User: What is this target, and where does the antibody Fv sit on it?

Target: MQKDWVLIYTTTNNNSAQIVKSVLGSEGINAVVVNKRDSMNLHLNNASVELYVKSNDAIKAVNIINKNEL

Starting Fv: VH: EVQLLESGGGLVQPGGSLRLSCAASGFTVRSYFMSWVRQAPGKGLEWVSSILPQSTYTYYADSVKGRFTISRDNSKNTLYLQMNSLRAEDTAVYYCARGKDNGSTGFKRLDVWGQGTTVTVSS VL: QAVLTQPASLSASPGASASLTCTLRSGISVSLQVIYWYQQKPGSPPQYLLRYYSDSNKQQGSGVPSRFSGSKDASANAGILLISGLQSEDEADYYCMILDLNSIVFGGGTKLTVL

The two are predicted to dock like this:
């Protein structure tokens, strides 16, 4: 069971989320994208794409994001 | 020219409220990671709150959580900080600051700062 | 325990060098952090100076003289701002900063006096 997933990245641009997922994957970190945007909600300014990692990867993931200025 | 101008500071009693404004020019507030950072007299910098580009997703320092609310009005190109239940320790110069534009959430370095507005909480 | 610790003050002579330290608390390794540095002169807002992750991953702020540089001391778990060839205009408060999960963390600042 994957109980310890932590939100580490939020964007309104799915391409940005996929880039971050790819960069984390190249560092051995499994990231899950949760796309809360859909075509029925495109008129909403607040729709987001979220990226989660396991809690024991959270600090490393944030540092990778920061050093690559993602 | 990119500029940020804070306003709305003043003298208020403990338990009172104030709303700070940060008018932006030369860029669109909606597109940037925006933050409030404060500095008590003679003290260092303390991050207060941030809002993500193109969303209402917000973050707060523990010291202000539940009392302060960051927001923006894209039609006025203005960032706000609503401060409620003010305490003496909230006395500070409040700066508005902009992060780097990269079209994502960037917890990015704060590149552009306003001149600040002073909040004094005293009876 | 403060996340970032800086000495409150430091003095150095014109033309000398100043080494300003930013020590991370136990449990946060400097080797994993991007260390950001800001300068603040009296009556003015802070200004971004530079960031340092490694010698191959660093960035000087626009218009910041090359005599400002970043480094790390792994044995002390600290980021370092080196200011060489000190000038009177370098007298200021200096803050280090890191980006944490969902937050921004500043050090307490170092007042640099040039005398």

Reply: It is a DUF2007 domain-containing protein from Bacteroidota. The site spans the strand from Leu7 to Thr11, the helical stretch from Ala58 to Lys67, the terminal Glu69 and Leu70, and residues around Ala47. Numbering is sequential along each chain, including VH and VL. All structures and outcomes here are computed, and none is measured.

User: True or false: VL Y53V would cost the binder some predicted binding.

Reply: True, binding is predicted to fall. VL Tyr53 in CDR-L2 rests against target Lys67. Valine may be too short to reach it, though the mutant has no reliable pose to confirm this.

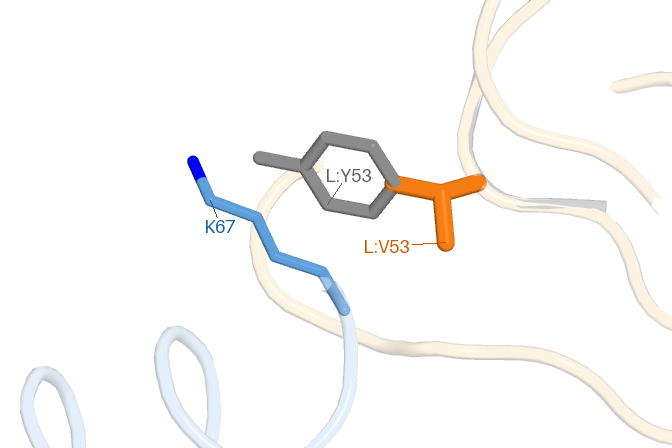
VL Y53V overlaid on the parent's pose near Lys67, with the old side chain gray, the new orange and the target blue. Dashes in these pictures mark polar contacts in a single prediction; a bond that most other predictions lack is treated as absent in the text.

User: Does VL Y53D with VL L101I strengthen the hold on the target?

Reply: Yes, it strengthens predicted binding, and this mutant becomes the parent. VL Asp53 keeps the contact with target Lys67 and adds a salt bridge. In CDR-L3, Leu101 touches target Ile8 and Val62, whereas isoleucine lies along the helix at Ala58, Ile59 and Val62. Charge pairing and hydrophobic fit could both help, but their effects cannot be separated.

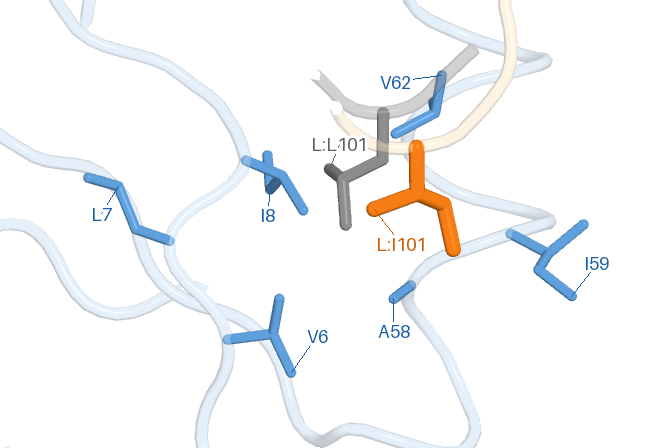
VL L101I with target Ile8, Ala58, Ile59 and Val62.

User: Would VL V34A bind better or worse than the parent?

Reply: Far worse, by prediction. VL Val34 in CDR-L1 nestles against target Asn66 and Lys67, while the alanine mutant cannot be placed with confidence. Removing two methyl groups probably leaves a gap.

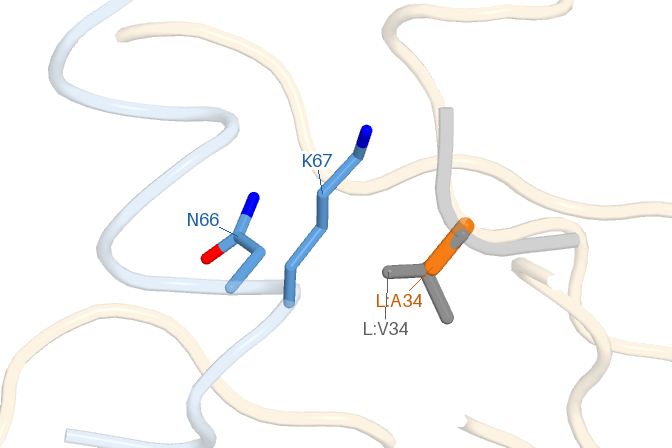
VL V34A beside target Asn66 and Lys67.

User: Suppose someone swaps in VL L99Q. Is that an upgrade?

Reply: No, a large predicted downgrade. VL Leu99 leans on target Asn66 and hydrogen-bonds to it through its own backbone. Glutamine could keep that bond, yet gives no dependable pose, suggesting that leucine's nonpolar packing matters.

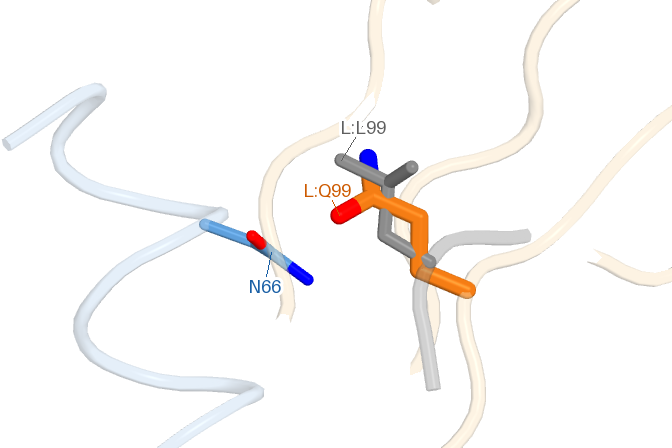
VL L99Q beside target Asn66.

User: Does VL L99Y show enhanced affinity over the parent?

Reply: No, modelled affinity is sharply diminished, again without a trustworthy pose. The ring may be too bulky for leucine's place against target Asn66, so shape seems to count alongside polarity.

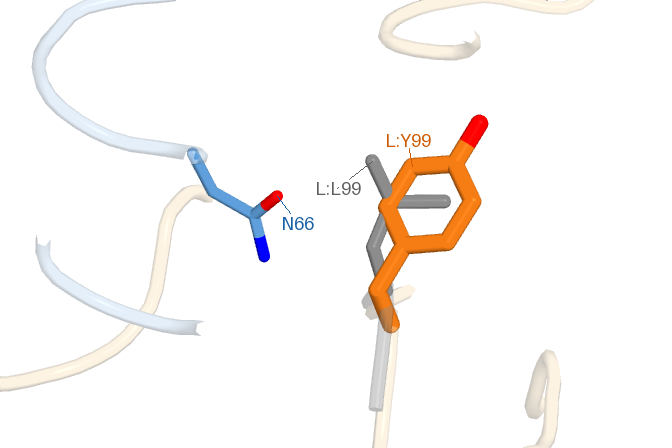
VL L99Y overlaid on the parent's pose at target Asn66.

User: True or false: VH K100Y would cost some binding.

Reply: True, some predicted binding is lost. In this parent, VH Lys100 in CDR-H3 only grazes target Glu69. Tyrosine packs against it, and VH Asn102 and Ser104 gain hydrogen bonds to the target's terminal backbone. These gains do not explain the decline.

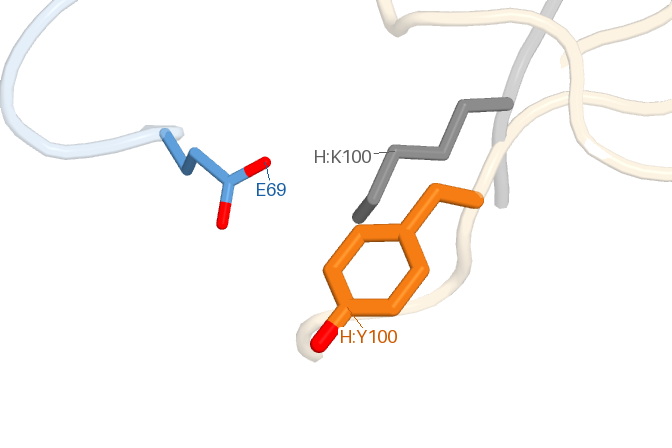
VH K100Y beside target Glu69.

User: Does VL I101N strengthen the hold?

Reply: No, computed binding gets much weaker, and no convincing pose emerges. A polar amide is presumably a poor replacement for isoleucine on the target's hydrophobic Ala58, Ile59 and Val62.

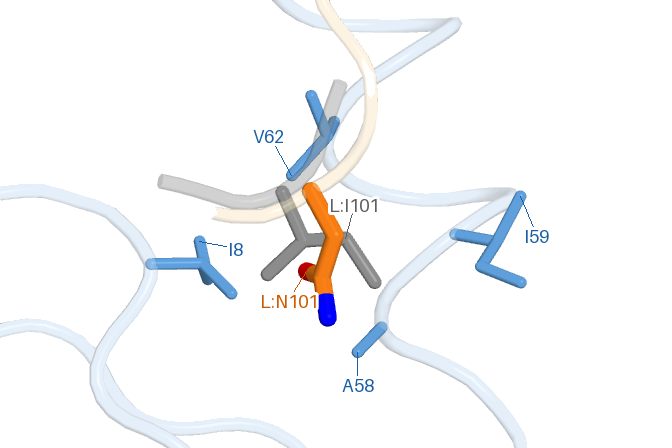
VL I101N overlaid on the parent's pose near target Ile8, Ala58, Ile59 and Val62.

User: Would VL D100A bind better or worse?

Reply: Better, by prediction, so it becomes the parent. Aspartate and alanine alike only brush target Val62, while VH Ser104 regains a hydrogen bond to the backbone of target Leu70. Removing a charge between VL Leu99 and Ile101 may help the loop settle, but the local contacts offer no explanation.

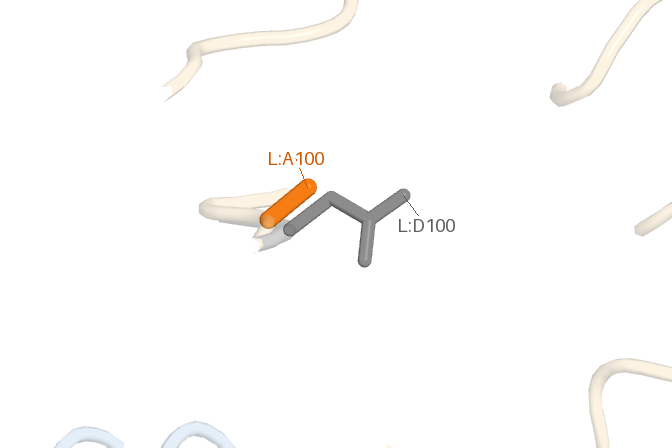
VL D100A, with no target residue close enough to draw.

User: Suppose VH K100Y goes into this parent. Is that an upgrade?

Reply: Yes, a predicted upgrade, and it is carried forward. Here VH Lys100 has a salt bridge to target Glu69, which tyrosine scarcely touches. In exchange, VH Ser104 bonds to the Glu69 backbone and packs against target Leu70, and VH Gly106 forms a backbone hydrogen bond with Leu70. The same substitution loses without VL D100A, so its value evidently depends on context.

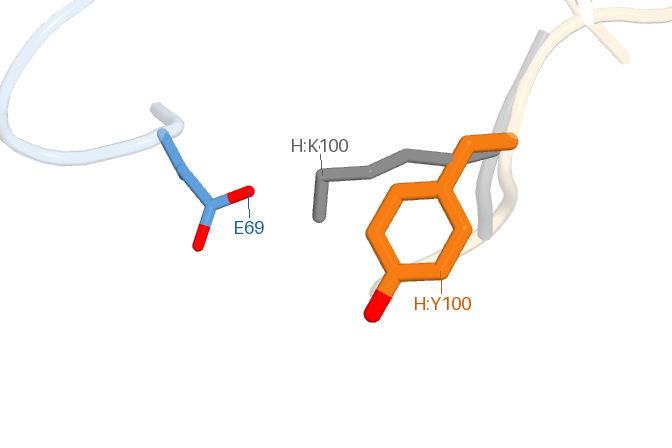
VH K100Y near target Glu69.

User: Does VH Q54Y with VL S31E enhance affinity?

Reply: No, expected affinity is diminished. VH Tyr54 keeps glutamine's backbone bond to target Ala47 and adds packing against Thr12 and Asn45. VL Glu31 keeps serine's backbone bond to target Lys67. However, VH Ser104 and Gly106 lose their newly gained contacts, which may outweigh the added packing. Neither substitution can be blamed alone.

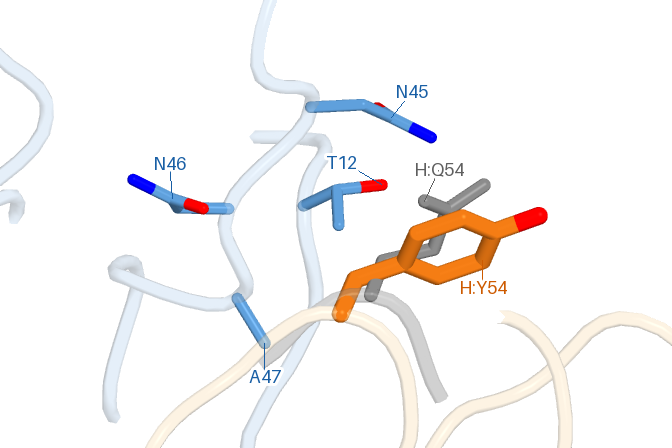
VH Q54Y with target Thr12, Asn45, Asn46 and Ala47.

User: True or false: VL R51Y would cost some binding.

Reply: True, and the predicted loss is large. VL Arg51, a framework residue, lies against target Glu69 and forms a salt bridge with it. The tyrosine mutant has no reliable pose, plausibly because a neutral ring cannot replace that charge.

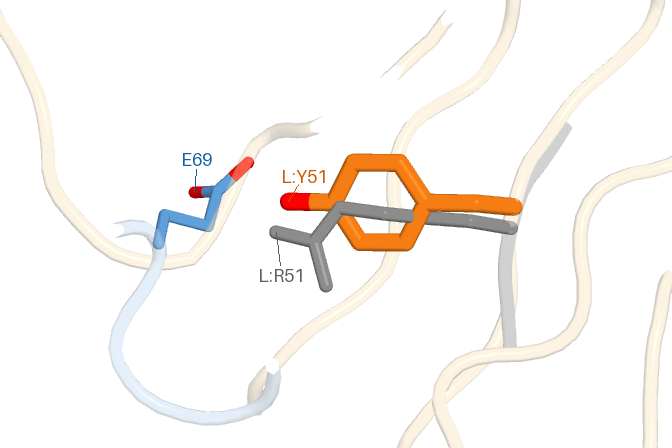
VL R51Y overlaid on the parent's pose at target Glu69.

User: Does VL N57Y strengthen the hold?

Reply: No, predicted binding stays roughly level, and the parent stands. VL Asn57 hydrogen-bonds to the backbone of target Lys67, whereas tyrosine packs against that residue. VL Arg51 picks up a bond to the same backbone, while VL Asp53 loses its salt bridge. These and other exchanges appear to cancel.

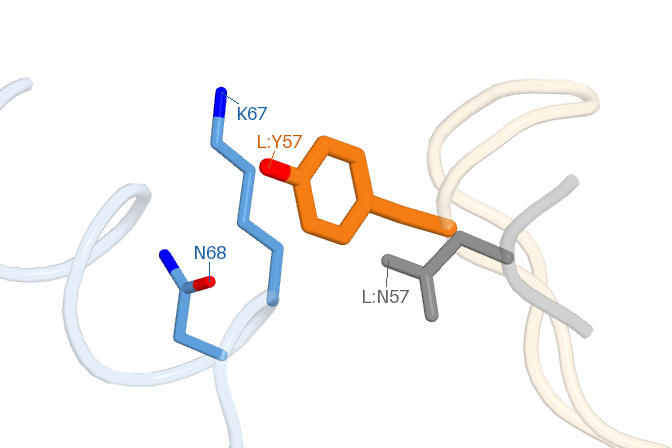
VL N57Y with target Lys67 and Asn68.

User: Would VH Y57L bind better or worse?

Reply: Far worse, as modelled. VH Tyr57 in CDR-H2 spans target Leu7, Thr10, Ala47 and Glu50, and hydrogen-bonds to Glu50. Leucine reaches only Thr10, Thr11 and Thr12. The broad ring and its hydroxyl probably bridge the two strands in a way leucine cannot.

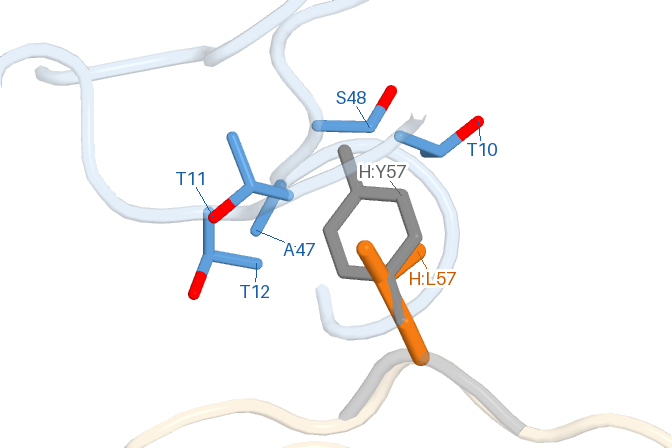
VH Y57L near target Thr10, Thr11 and Thr12, with the parent overlaid on the mutant's pose.

User: Suppose someone swaps in VH N102H. Is that an upgrade?

Reply: No, a predicted downgrade. VH Asn102 hydrogen-bonds to the backbone of target Glu69, but histidine makes no lasting contact. VH Ser104 also lets go of Glu69 and Leu70, suggesting that the larger ring disturbs the loop.

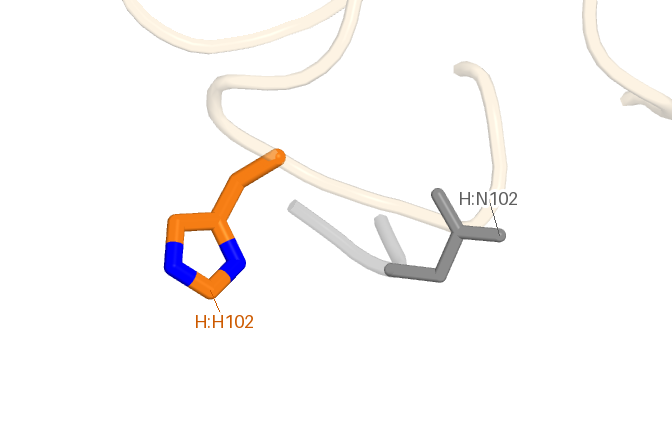
VH N102H, with the parent overlaid on the mutant's pose and no target residue close enough to draw.

User: Does VH Q54G with VL I101L enhance affinity?

Reply: No, computed affinity is greatly diminished. VH Gly54 loses the backbone bond to target Ala47, perhaps through added flexibility. VL Leu101 keeps target Val62 but gives up Ala58 and Ile59. CDR-H3 loses contacts too, and each substitution's share is unknown.

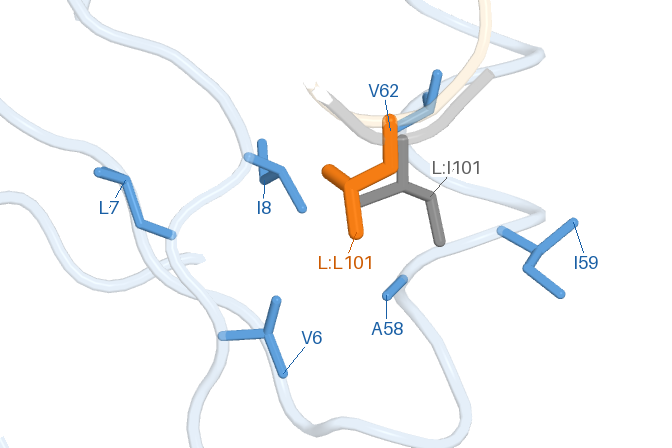
VL I101L with target Ile8, Ala58, Ile59 and Val62.

User: Which design ranks highest overall?

Reply: The one carrying VL Y53D, D100A and L101I with VH K100Y. It is predicted to bind far better than the start, with moderate confidence in its interface.

Its sequence: VH: EVQLLESGGGLVQPGGSLRLSCAASGFTVRSYFMSWVRQAPGKGLEWVSSILPQSTYTYYADSVKGRFTISRDNSKNTLYLQMNSLRAEDTAVYYCARGYDNGSTGFKRLDVWGQGTTVTVSS VL: QAVLTQPASLSASPGASASLTCTLRSGISVSLQVIYWYQQKPGSPPQYLLRYDSDSNKQQGSGVPSRFSGSKDASANAGILLISGLQSEDEADYYCMILAINSIVFGGGTKLTVL

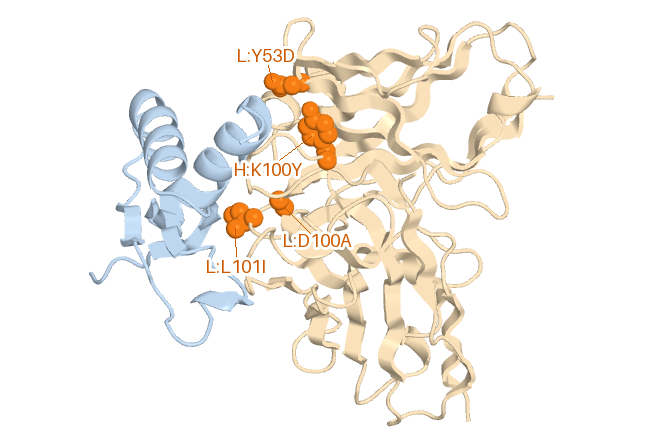
The final complex, with the target pale blue, the binder pale orange and the substituted side chains as orange spheres.

User: What does this target want from a binder?

Reply: Along the target helix, the predictions favor fitted hydrophobic side chains: VL Val34 and Leu99 at Asn66, and VL Ile101 on Ala58, Ile59 and Val62. They prefer alanine to aspartate at VL position 100. VL Asp53 complements target Lys67, though its benefit is never isolated.

At the target's terminus, they favor positive VL Arg51 against Glu69, and small polar VH Asn102 and Ser104 bonding to the backbone. VH Tyr100 helps only in the parent with VL Ala100. Across the strands, they favor aromatic VH Tyr57.

They argue against shrinking VL Val34, making VL Leu99 polar or bulky, making VL Ile101 polar, removing the charge of VL Arg51, or giving up the ring of VH Tyr57.